# Designing a minibinder against a polymer-forming cytoskeletal protein

The target, a polymer-forming cytoskeletal protein from Spirochaetota, offers a site made largely of β-strands. A binder must satisfy exposed backbone hydrogen-bonding groups while accommodating a mixture of greasy and charged side chains. All structures and binding effects described here are computed, not measured.

Target sequence: MAKYKEKEPERDITVLGEKTRFEGFLKFSEELHIAGTFNGTIDALGALVIKKGASCSADYVTAASIVVDGQVSGDMTAGDRIEIRSGGSVRGNLTTSRLKIADGVSFEGQVEMIRPNADIDLFSSRPDMLKDQLRLNPDQ

Starting binder, 68 residues: NRKNYVEIEGRFYLDIDVNGKSETVEGYMEASSKRPGPKSFDLSKVKDPEIKEEAEKAFEALYKLFFQ

This is the structural model for those sequences.
């Protein structure tokens, strides 16, 4: 049965629109979707989604989870996970407990897993050169 | 828990399009969920009254987006 509340409209998802550019500091506890341009620092407890067509340039991004459909330049830390979807582009270092990189992703940078026994969930459809860019550094 | 905590300090640049006219408008925001601060939308540089009106609406909506 289709009801108006199937999507839970009271979920706190904030969308920073395509026509918006922000420069500065943003801290939030729920979920933020960036569809426009963000420059600066994000310090979050919740989820961050960089939408297709969006551009994020940051010295530091910290969140619980990060999903990248657009372009990111800068370092990202997510305690739970980072996912870079098809068409996504990331330049910078990633620190997370789980990492998923889809086909067609442009990624340049180093990866550090947060815990020595953290699970690594890598896609397997790419040549070995992607694996050479992905480094596990729990002992360093 | 549906209550979003937000803390923000920075400048917004909004692309405002009205009746074929376009202008990027700057606004400064420094606020948090615990201490709503003054919002500063530098609209004195906006001469076109239609763009100024839409910019005011856009910045008010943006503030409500974060601080309901």
């Amino acid at each position: 049965m289709a009801k108006y509340k199937e999507k839970e409209p009271e979920r706190d998802i904030t969308v920073l629109g395509e026509k918006t550019r922000f420069e500065g500091f943003l801290k939030f506890s729920e979920e933020l979707h960036i569809a426009g341009t963000f420059n600066g620092t994000i310090d979050a407890l919740g989820a961050l989604v960089i939408k297709k067509g969006a551009s994020c340039s940051a010295d530091y991004v910290t969140a619980a989870s990060i999903v990248v459909d657009g372009q990111v330049s800068g370092d990202m830390t997510a305690g739970d996970r980072i996912e870079i979807r098809s068409g996504g582009s990331v330049r910078g270092n990633l620190t997370t407990s789980r990492l998923k990189i889809a086909d067609g992703v442009s990624f340049e940078g180093q990866v550090e897993m947060i815990r020595p026994n953290a699970d690594i969930d890598l896609f397997s459809s790419r040549p070995d050169m992607l694996k050479d860019q992905l480094r596990l550094n729990p002992d360093q | 828990n549906r209550k979003n905590y937000v803390e923000i300090e920075g400048r917004f640049y909004l692309d405002i399009d009205v009746n074929g006219k376009s202008e990027t408008v700057e606004g400064y925001m420094e606020a948090s969920s615990k201490r709503p601060g003054p919002k500063s939308f530098d609209l004195s540089k906006v001469k076109d009254p239609e763009i100024k009106e839409e910019a005011e609406k856009a910045f008010e909506a943006l503030y409500k987006l974060f601080f309901q």

In the starting model, the binder's first strand pairs with target residues R21 to K27. Its N-terminal loop meets target D12, S29 and E30, and its helix reaches target T14, L16 and L26. Below, target residues are always labelled as such, and all others belong to the binder. Each design is made from, and compared with, the best design so far.

1. This design changes D to I at position 17, a strand residue without steady target contact, and L to R at position 62, a helix residue grazing target L16. Calculations indicate that the pair disfavors complex formation. R62 hydrogen-bonds to target T20, but L65 loses target T14. The new bond may not repay placing a charge beside a hydrophobic surface.

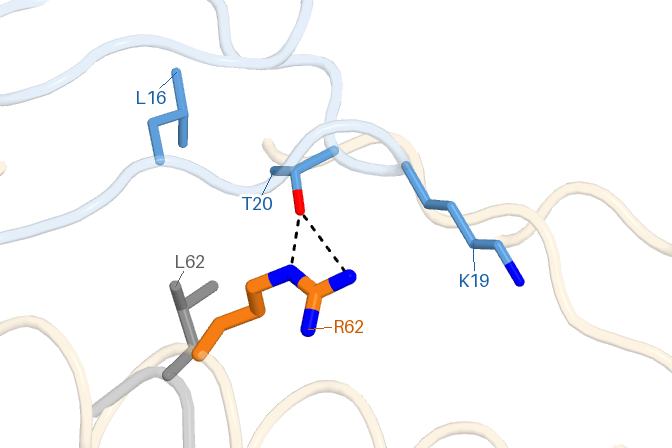
L to R at position 62, with the old side chain gray, the new one orange, and target L16, K19 and T20 blue. In every panel, a dashed line is a polar contact in that particular model; a bond that most other predictions lack is treated as absent in the text.

2. The mutations are Y to Q at position 5, in the loop against target K27 and S29, and F to D at position 12, on the strand against target T20 and F22. With both present, the binder's hold is predicted to loosen greatly. No reliable binding arrangement emerges. Replacing an aromatic ring with a carboxylate plausibly spoils hydrophobic packing.

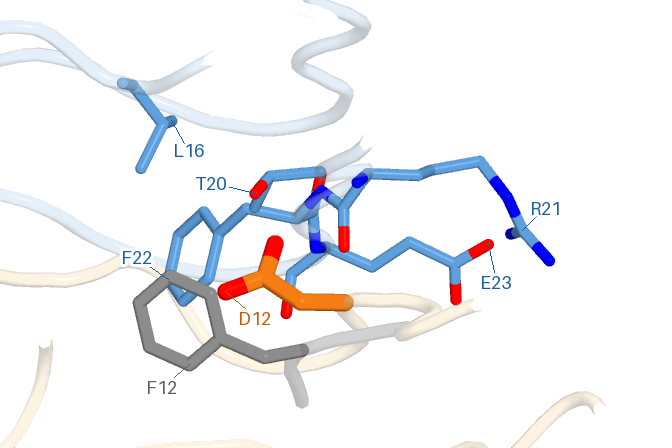
F to D at position 12, overlaid on the earlier pose near target T20 and F22.

3. Two mutations alter light contacts: K to N at position 3, near target S29 and E30, and G to S at position 10, near target F22 to G24. Two alter paired strand residues: E to Y at position 7, against target F25, and Y to R at position 13, against target R21 and E23. Predicted binding is much worse. The binder cannot be placed reliably, so contacts cannot identify the cause.

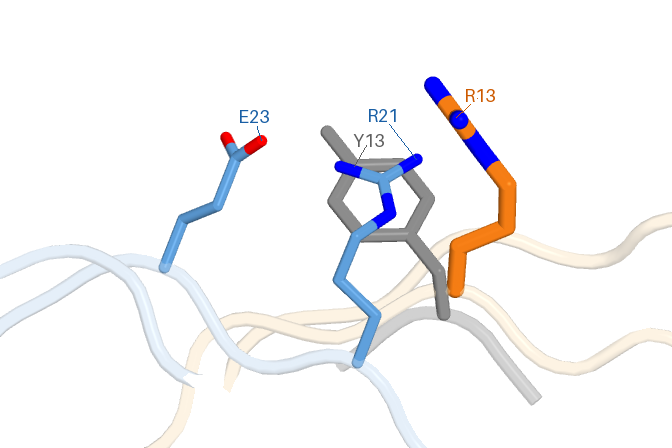
Y to R at position 13, overlaid on the earlier pose beside target R21 and E23.

4. N to K at position 4 alters a loop residue touching target D12, S29 and E30, while E to Q at position 7 neutralizes a neighbor of target F25. Predicted affinity is about unchanged, and the starting design stays. K4 loses the asparagine's hydrogen bonds, but K4, V6 and F66 now rest against target F28, perhaps compensating. Q7 keeps the old contacts.

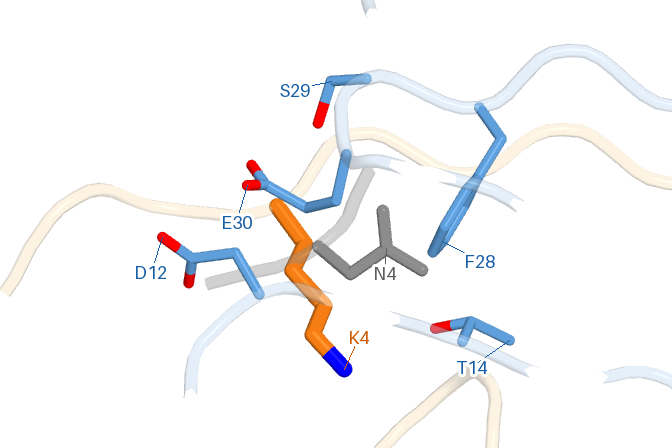
N to K at position 4, near target D12, F28, S29 and E30.

5. The strand takes I to T at position 8 (against target F22 and L26), E to S at position 9 (paired with target F25) and G to N at position 10 (near target G24). The helix takes F to H at position 66 (against target T14, L16 and L26). This design is expected to bind far worse. It has no dependable placement, possibly because two hydrophobic contacts become polar together.

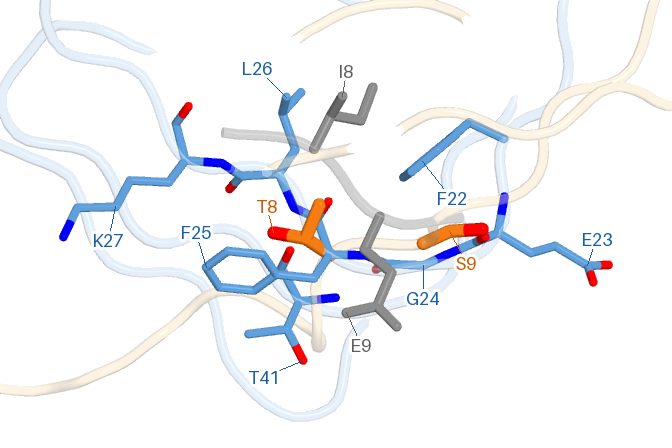
E to S at position 9 and I to T at position 8, overlaid on the earlier pose near target F22, F25 and L26.

6. R to Y at position 11, paired with target E23, accompanies D to E at position 17, which lacks steady contact. The prediction is essentially no difference, and neither is kept. Y11 retains the backbone hydrogen bond, which probably depends little on the side chain, and E17 stays unengaged.

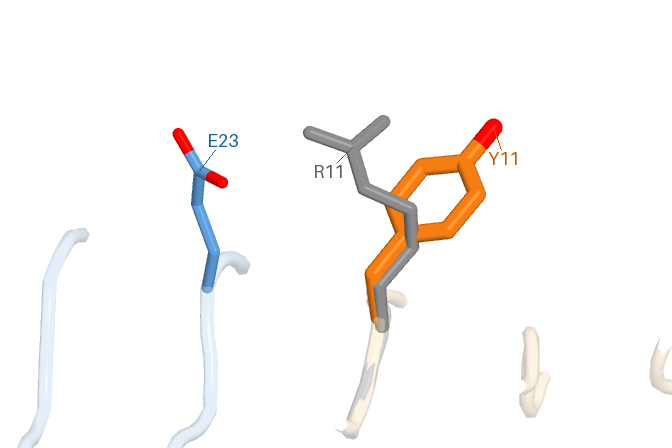
R to Y at position 11, beside target E23.

7. The loop takes N to V at position 1 (grazing target E30) and N to H at position 4 (bonded to target S29 and E30). With them come D to K at position 15 (grazing target K19) and L to I at position 65 (against target T14). Calculations indicate that the set strongly disfavors binding. No trustworthy arrangement emerges, though lost loop bonds or repulsion from target K19 could contribute.

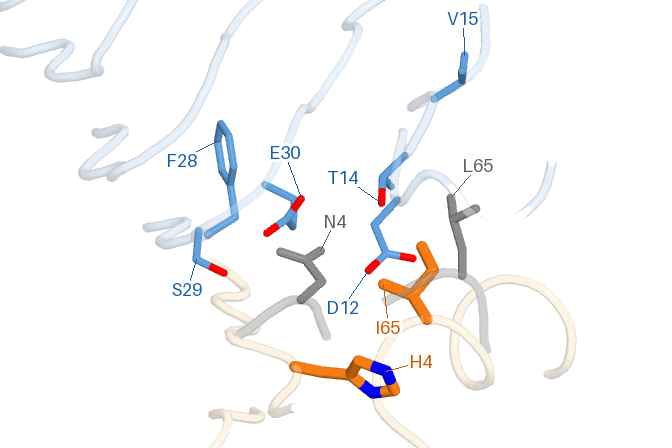
N to H at position 4 and L to I at position 65, overlaid on the earlier pose near target T14, S29 and E30.

8. K to N at position 3, near target S29 and E30, joins F to M at position 12, against target T20 and F22. With these present, the modelled grip loosens sharply. The binder's placement is uncertain. Methionine is hydrophobic but may be a poor substitute for a flat ring, although its effect is not isolated.

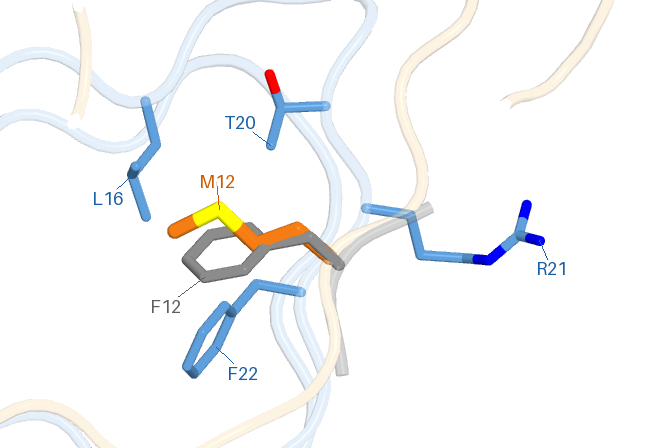
F to M at position 12, near target L16, T20 and F22.

9. V to I at position 6 enlarges a strand residue skimming target L26 to F28, and F to L at position 66 shrinks one against target T14, L16 and L26. Predicted binding improves, and both carry forward. I6 meets target T14 while L66 retains only light contact. R2 gains a salt bridge to target D12, and N4 trades a hydrogen bond with target S29 for one with target T14. Redistributing bulk may let the loop settle better.

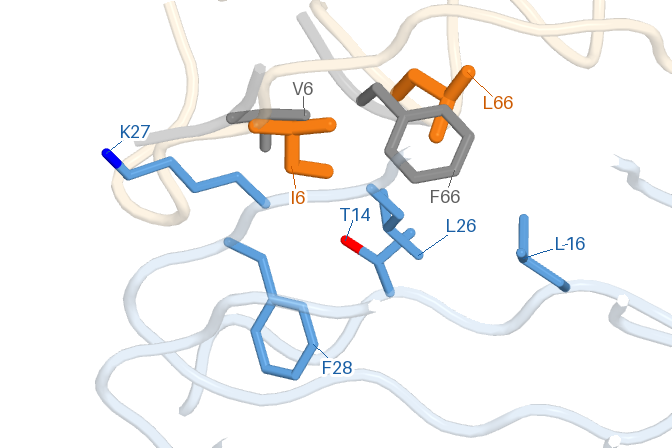
V to I at position 6 and F to L at position 66, near target T14, L16 and L26.

10. The loop takes K to R at position 3 (against target D12 and E30) and Y to D at position 5 (bonded to target S29). The strand takes F to Q at position 12 (against target T20 and F22) and Y to H at position 13 (against target R21 and E23). Computed affinity falls far below the best design so far. No reliable complex emerges, perhaps because both strand residues lose hydrophobic surface.

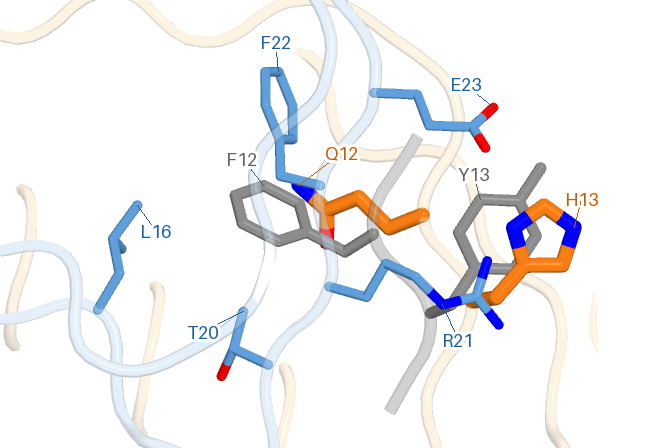
Y to H at position 13 and F to Q at position 12, overlaid on the earlier pose near target T20 to E23.

11. This design combines I to V at position 8 (against target F22 and L26), E to I at position 9 (paired with target F25), D to E at position 15 (grazing target K19) and K to D at position 34 (no steady contact). It is expected to bind better, and all four are kept. V8 retains target F22, I9 adds packing against target F25, and E15 lies against target K19 with a backbone hydrogen bond. D34 stays unengaged. Isoleucine and glutamate suit strands better than the residues they replace, which may strengthen the pairing.

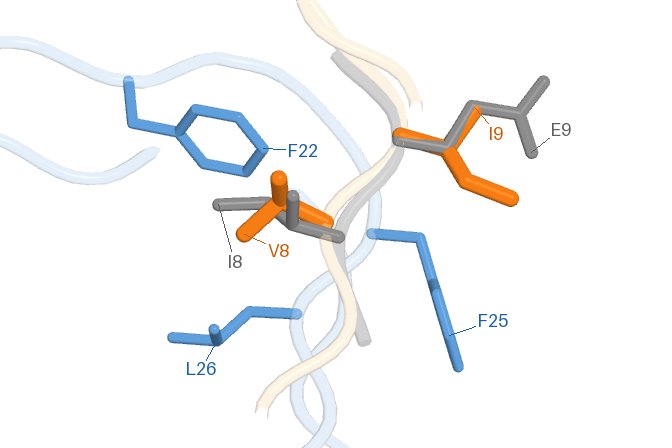
E to I at position 9 and I to V at position 8, near target F22, F25 and L26.

12. N to R at position 4 alters a residue bonded to target D12, T14 and S29 to E31, while E to D at position 15 shortens the partner of target K19. The prediction is far worse binding. R4 forms a salt bridge with target D12 but loses the bonds to target S29 to E31, and D15 loses its pairing. The charge attraction apparently cannot cover these losses.

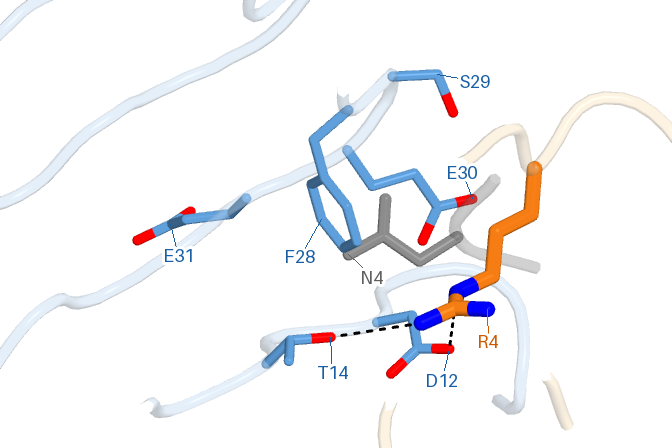
N to R at position 4, near target D12, T14 and S29 to E31.

13. I to T at position 6, lightly touching target T14, L26 and F28, accompanies R to H at position 11, paired with target E23. Calculations indicate that the pair disfavors binding. H11 stays paired and T6 meets target F28, but N4 loses bonds to target T14, S29 and E30. Since position 11 tolerates tyrosine, the polar threonine is the likelier cause.

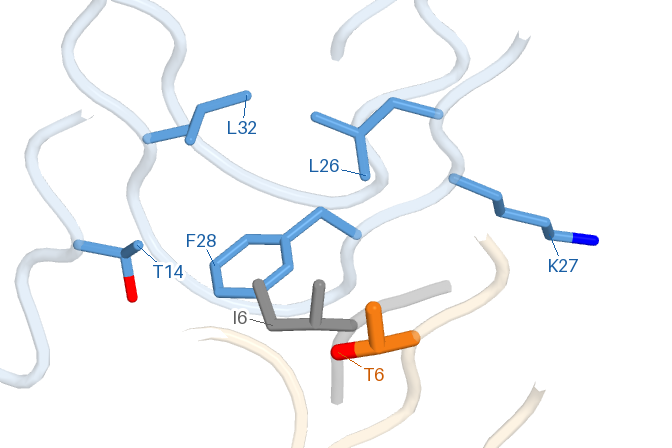
I to T at position 6, near target T14, L26 and F28.

14. The mutations are I to S at position 6 (near target T14 and L26), I to E at position 9 (against target F25), R to Y at position 11 (paired with target E23) and K to F at position 39 (no steady contact). Together they greatly loosen the predicted hold. The binder shifts, position 9 loses its packing, and N4 again loses hydrogen bonds. E9 and Y11 remain paired, suggesting that backbone pairing needs hydrophobic support.

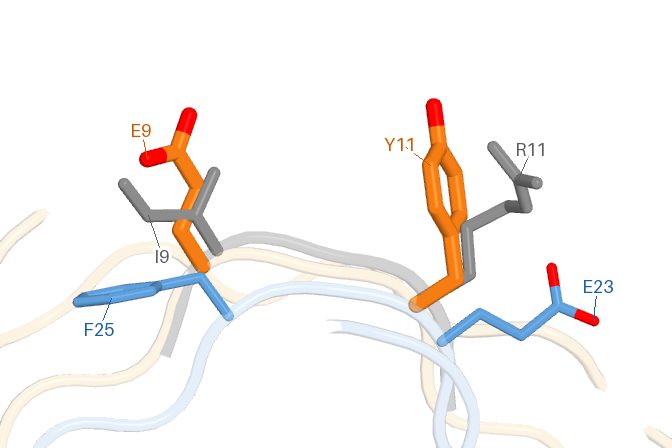
I to E at position 9 and R to Y at position 11, beside target E23 and F25.

15. N to Q at position 1 and G to Q at position 27, on the second strand, change residues without steady target contact. Predicted binding improves, and both carry forward. Q1 rests against target E10 and D12, and R2 gains a backbone bond to target E10, probably extending the interface usefully. Q27 makes no steady contact but might stabilize its strand.

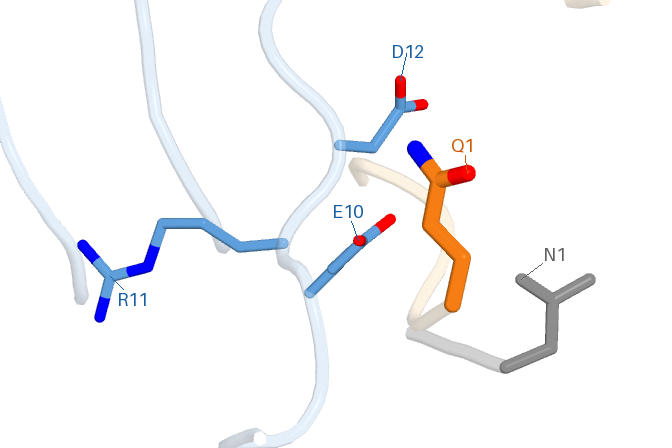
N to Q at position 1, near target E10, R11 and D12.

16. F to V at position 12, against target T20 and F22, joins L to K at position 65, against target T14. Computed affinity drops below the best design so far. V12 keeps target F22 but loses target T20, while K65 adds a bond to the backbone of target V15. Valine may be too small to span the patch.

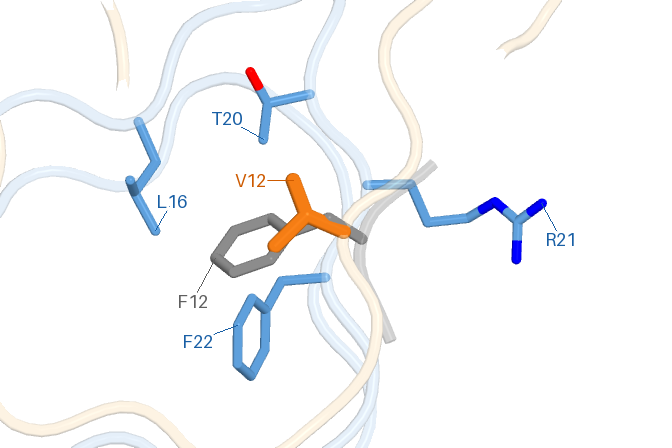
F to V at position 12, near target T20 and F22.

17. The loop takes Q to A at position 1 (against target E10 and D12) and Y to I at position 5 (bonded to target S29). The strand takes Y to T at position 13 (against target R21 and E23) and L to W at position 14 (against target T20). This design is expected to bind far worse. W14 hydrogen-bonds to target T20, but T13 loses target E23. The loop seems to slip, with N4 taking over the pairing to target S29 and R2 losing its backbone bonds to target E10 and D12.

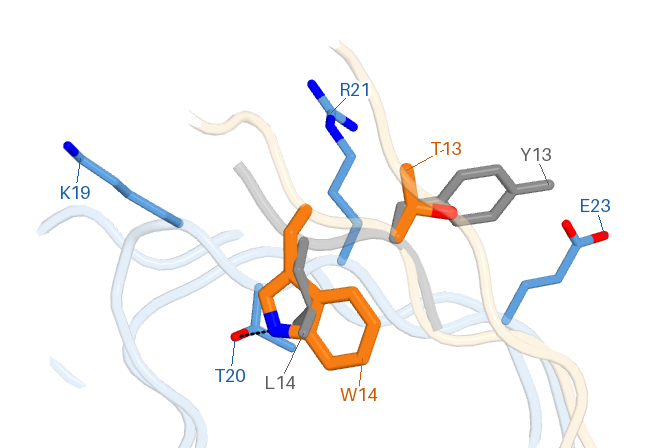
Y to T at position 13 and L to W at position 14, near target T20, R21 and E23.

18. I to V at position 9, against target F25, accompanies F to S at position 12, against target T20 and F22. The prediction is much weaker binding. V9 preserves its contacts, whereas S12 only brushes target R21 and F22, so the missing ring is the likelier cause.

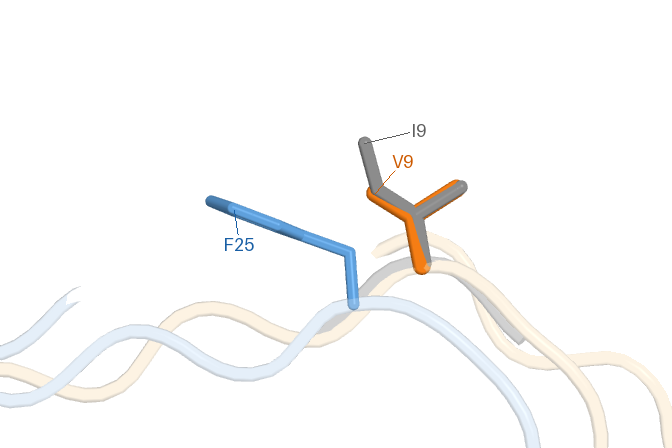
I to V at position 9, beside target F25.

19. The strand takes I to T at position 6 (near target T14 and L26) and E to D at position 15 (against target K19). The helix takes L to Q at position 65 (against target T14) and L to F at position 66 (grazing target T14 and L16). Calculations indicate that the set strongly disfavors binding. Q65 gains target V15 and F66 presses against target T14, but D15 keeps only its backbone bond. The loop also loses backbone bonds to target E10 and D12, which may outweigh the gains.

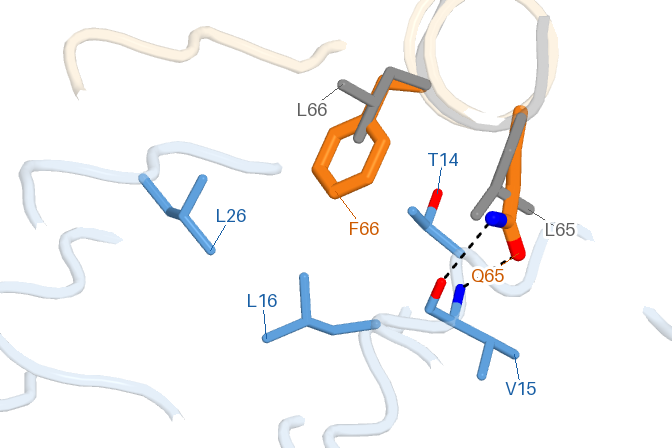
L to Q at position 65 and L to F at position 66, with the old binder overlaid on the new pose near target T14, V15 and L16.

Design 15 is the best overall, combining the mutations of designs 9, 11 and 15. It is predicted to bind far better than the start, with a confidently modelled interface.

Final sequence: QRKNYIEVIGRFYLEIDVNGKSETVEQYMEASSDRPGPKSFDLSKVKDPEIKEEAEKAFEALYKLLFQ

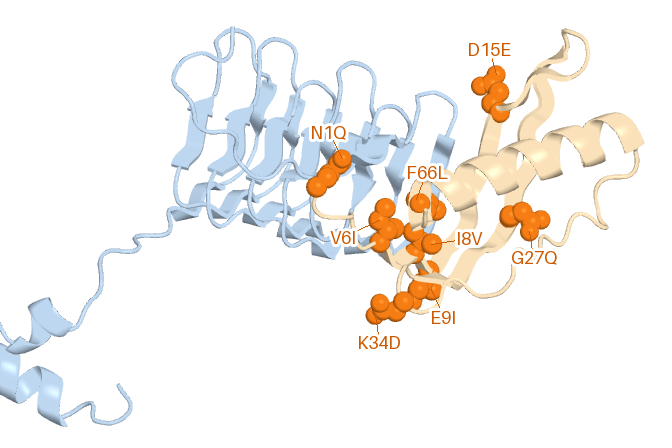
The final complex, with the target pale blue, the binder pale orange and side chains that differ from the start as orange spheres.

The predictions favor a binder strand paired along target K19 to K27 and supported by side-chain packing: isoleucine at position 9 against target F25, phenylalanine at 12 across target T20 and F22, tyrosine at 13 over target R21 and E23, and glutamate at 15 beside target K19. They also favor a loop anchored at target E10 and D12 by Q1 and R2, with hydrogen-bonding asparagine at position 4 and aliphatic residues at 6, 8, 65 and 66. Because mutations come in groups, these individual preferences remain inferences. The predictions argue against replacing the ring at position 12, making position 6 polar, or gaining an isolated polar contact at the cost of the loop's hydrogen bonds.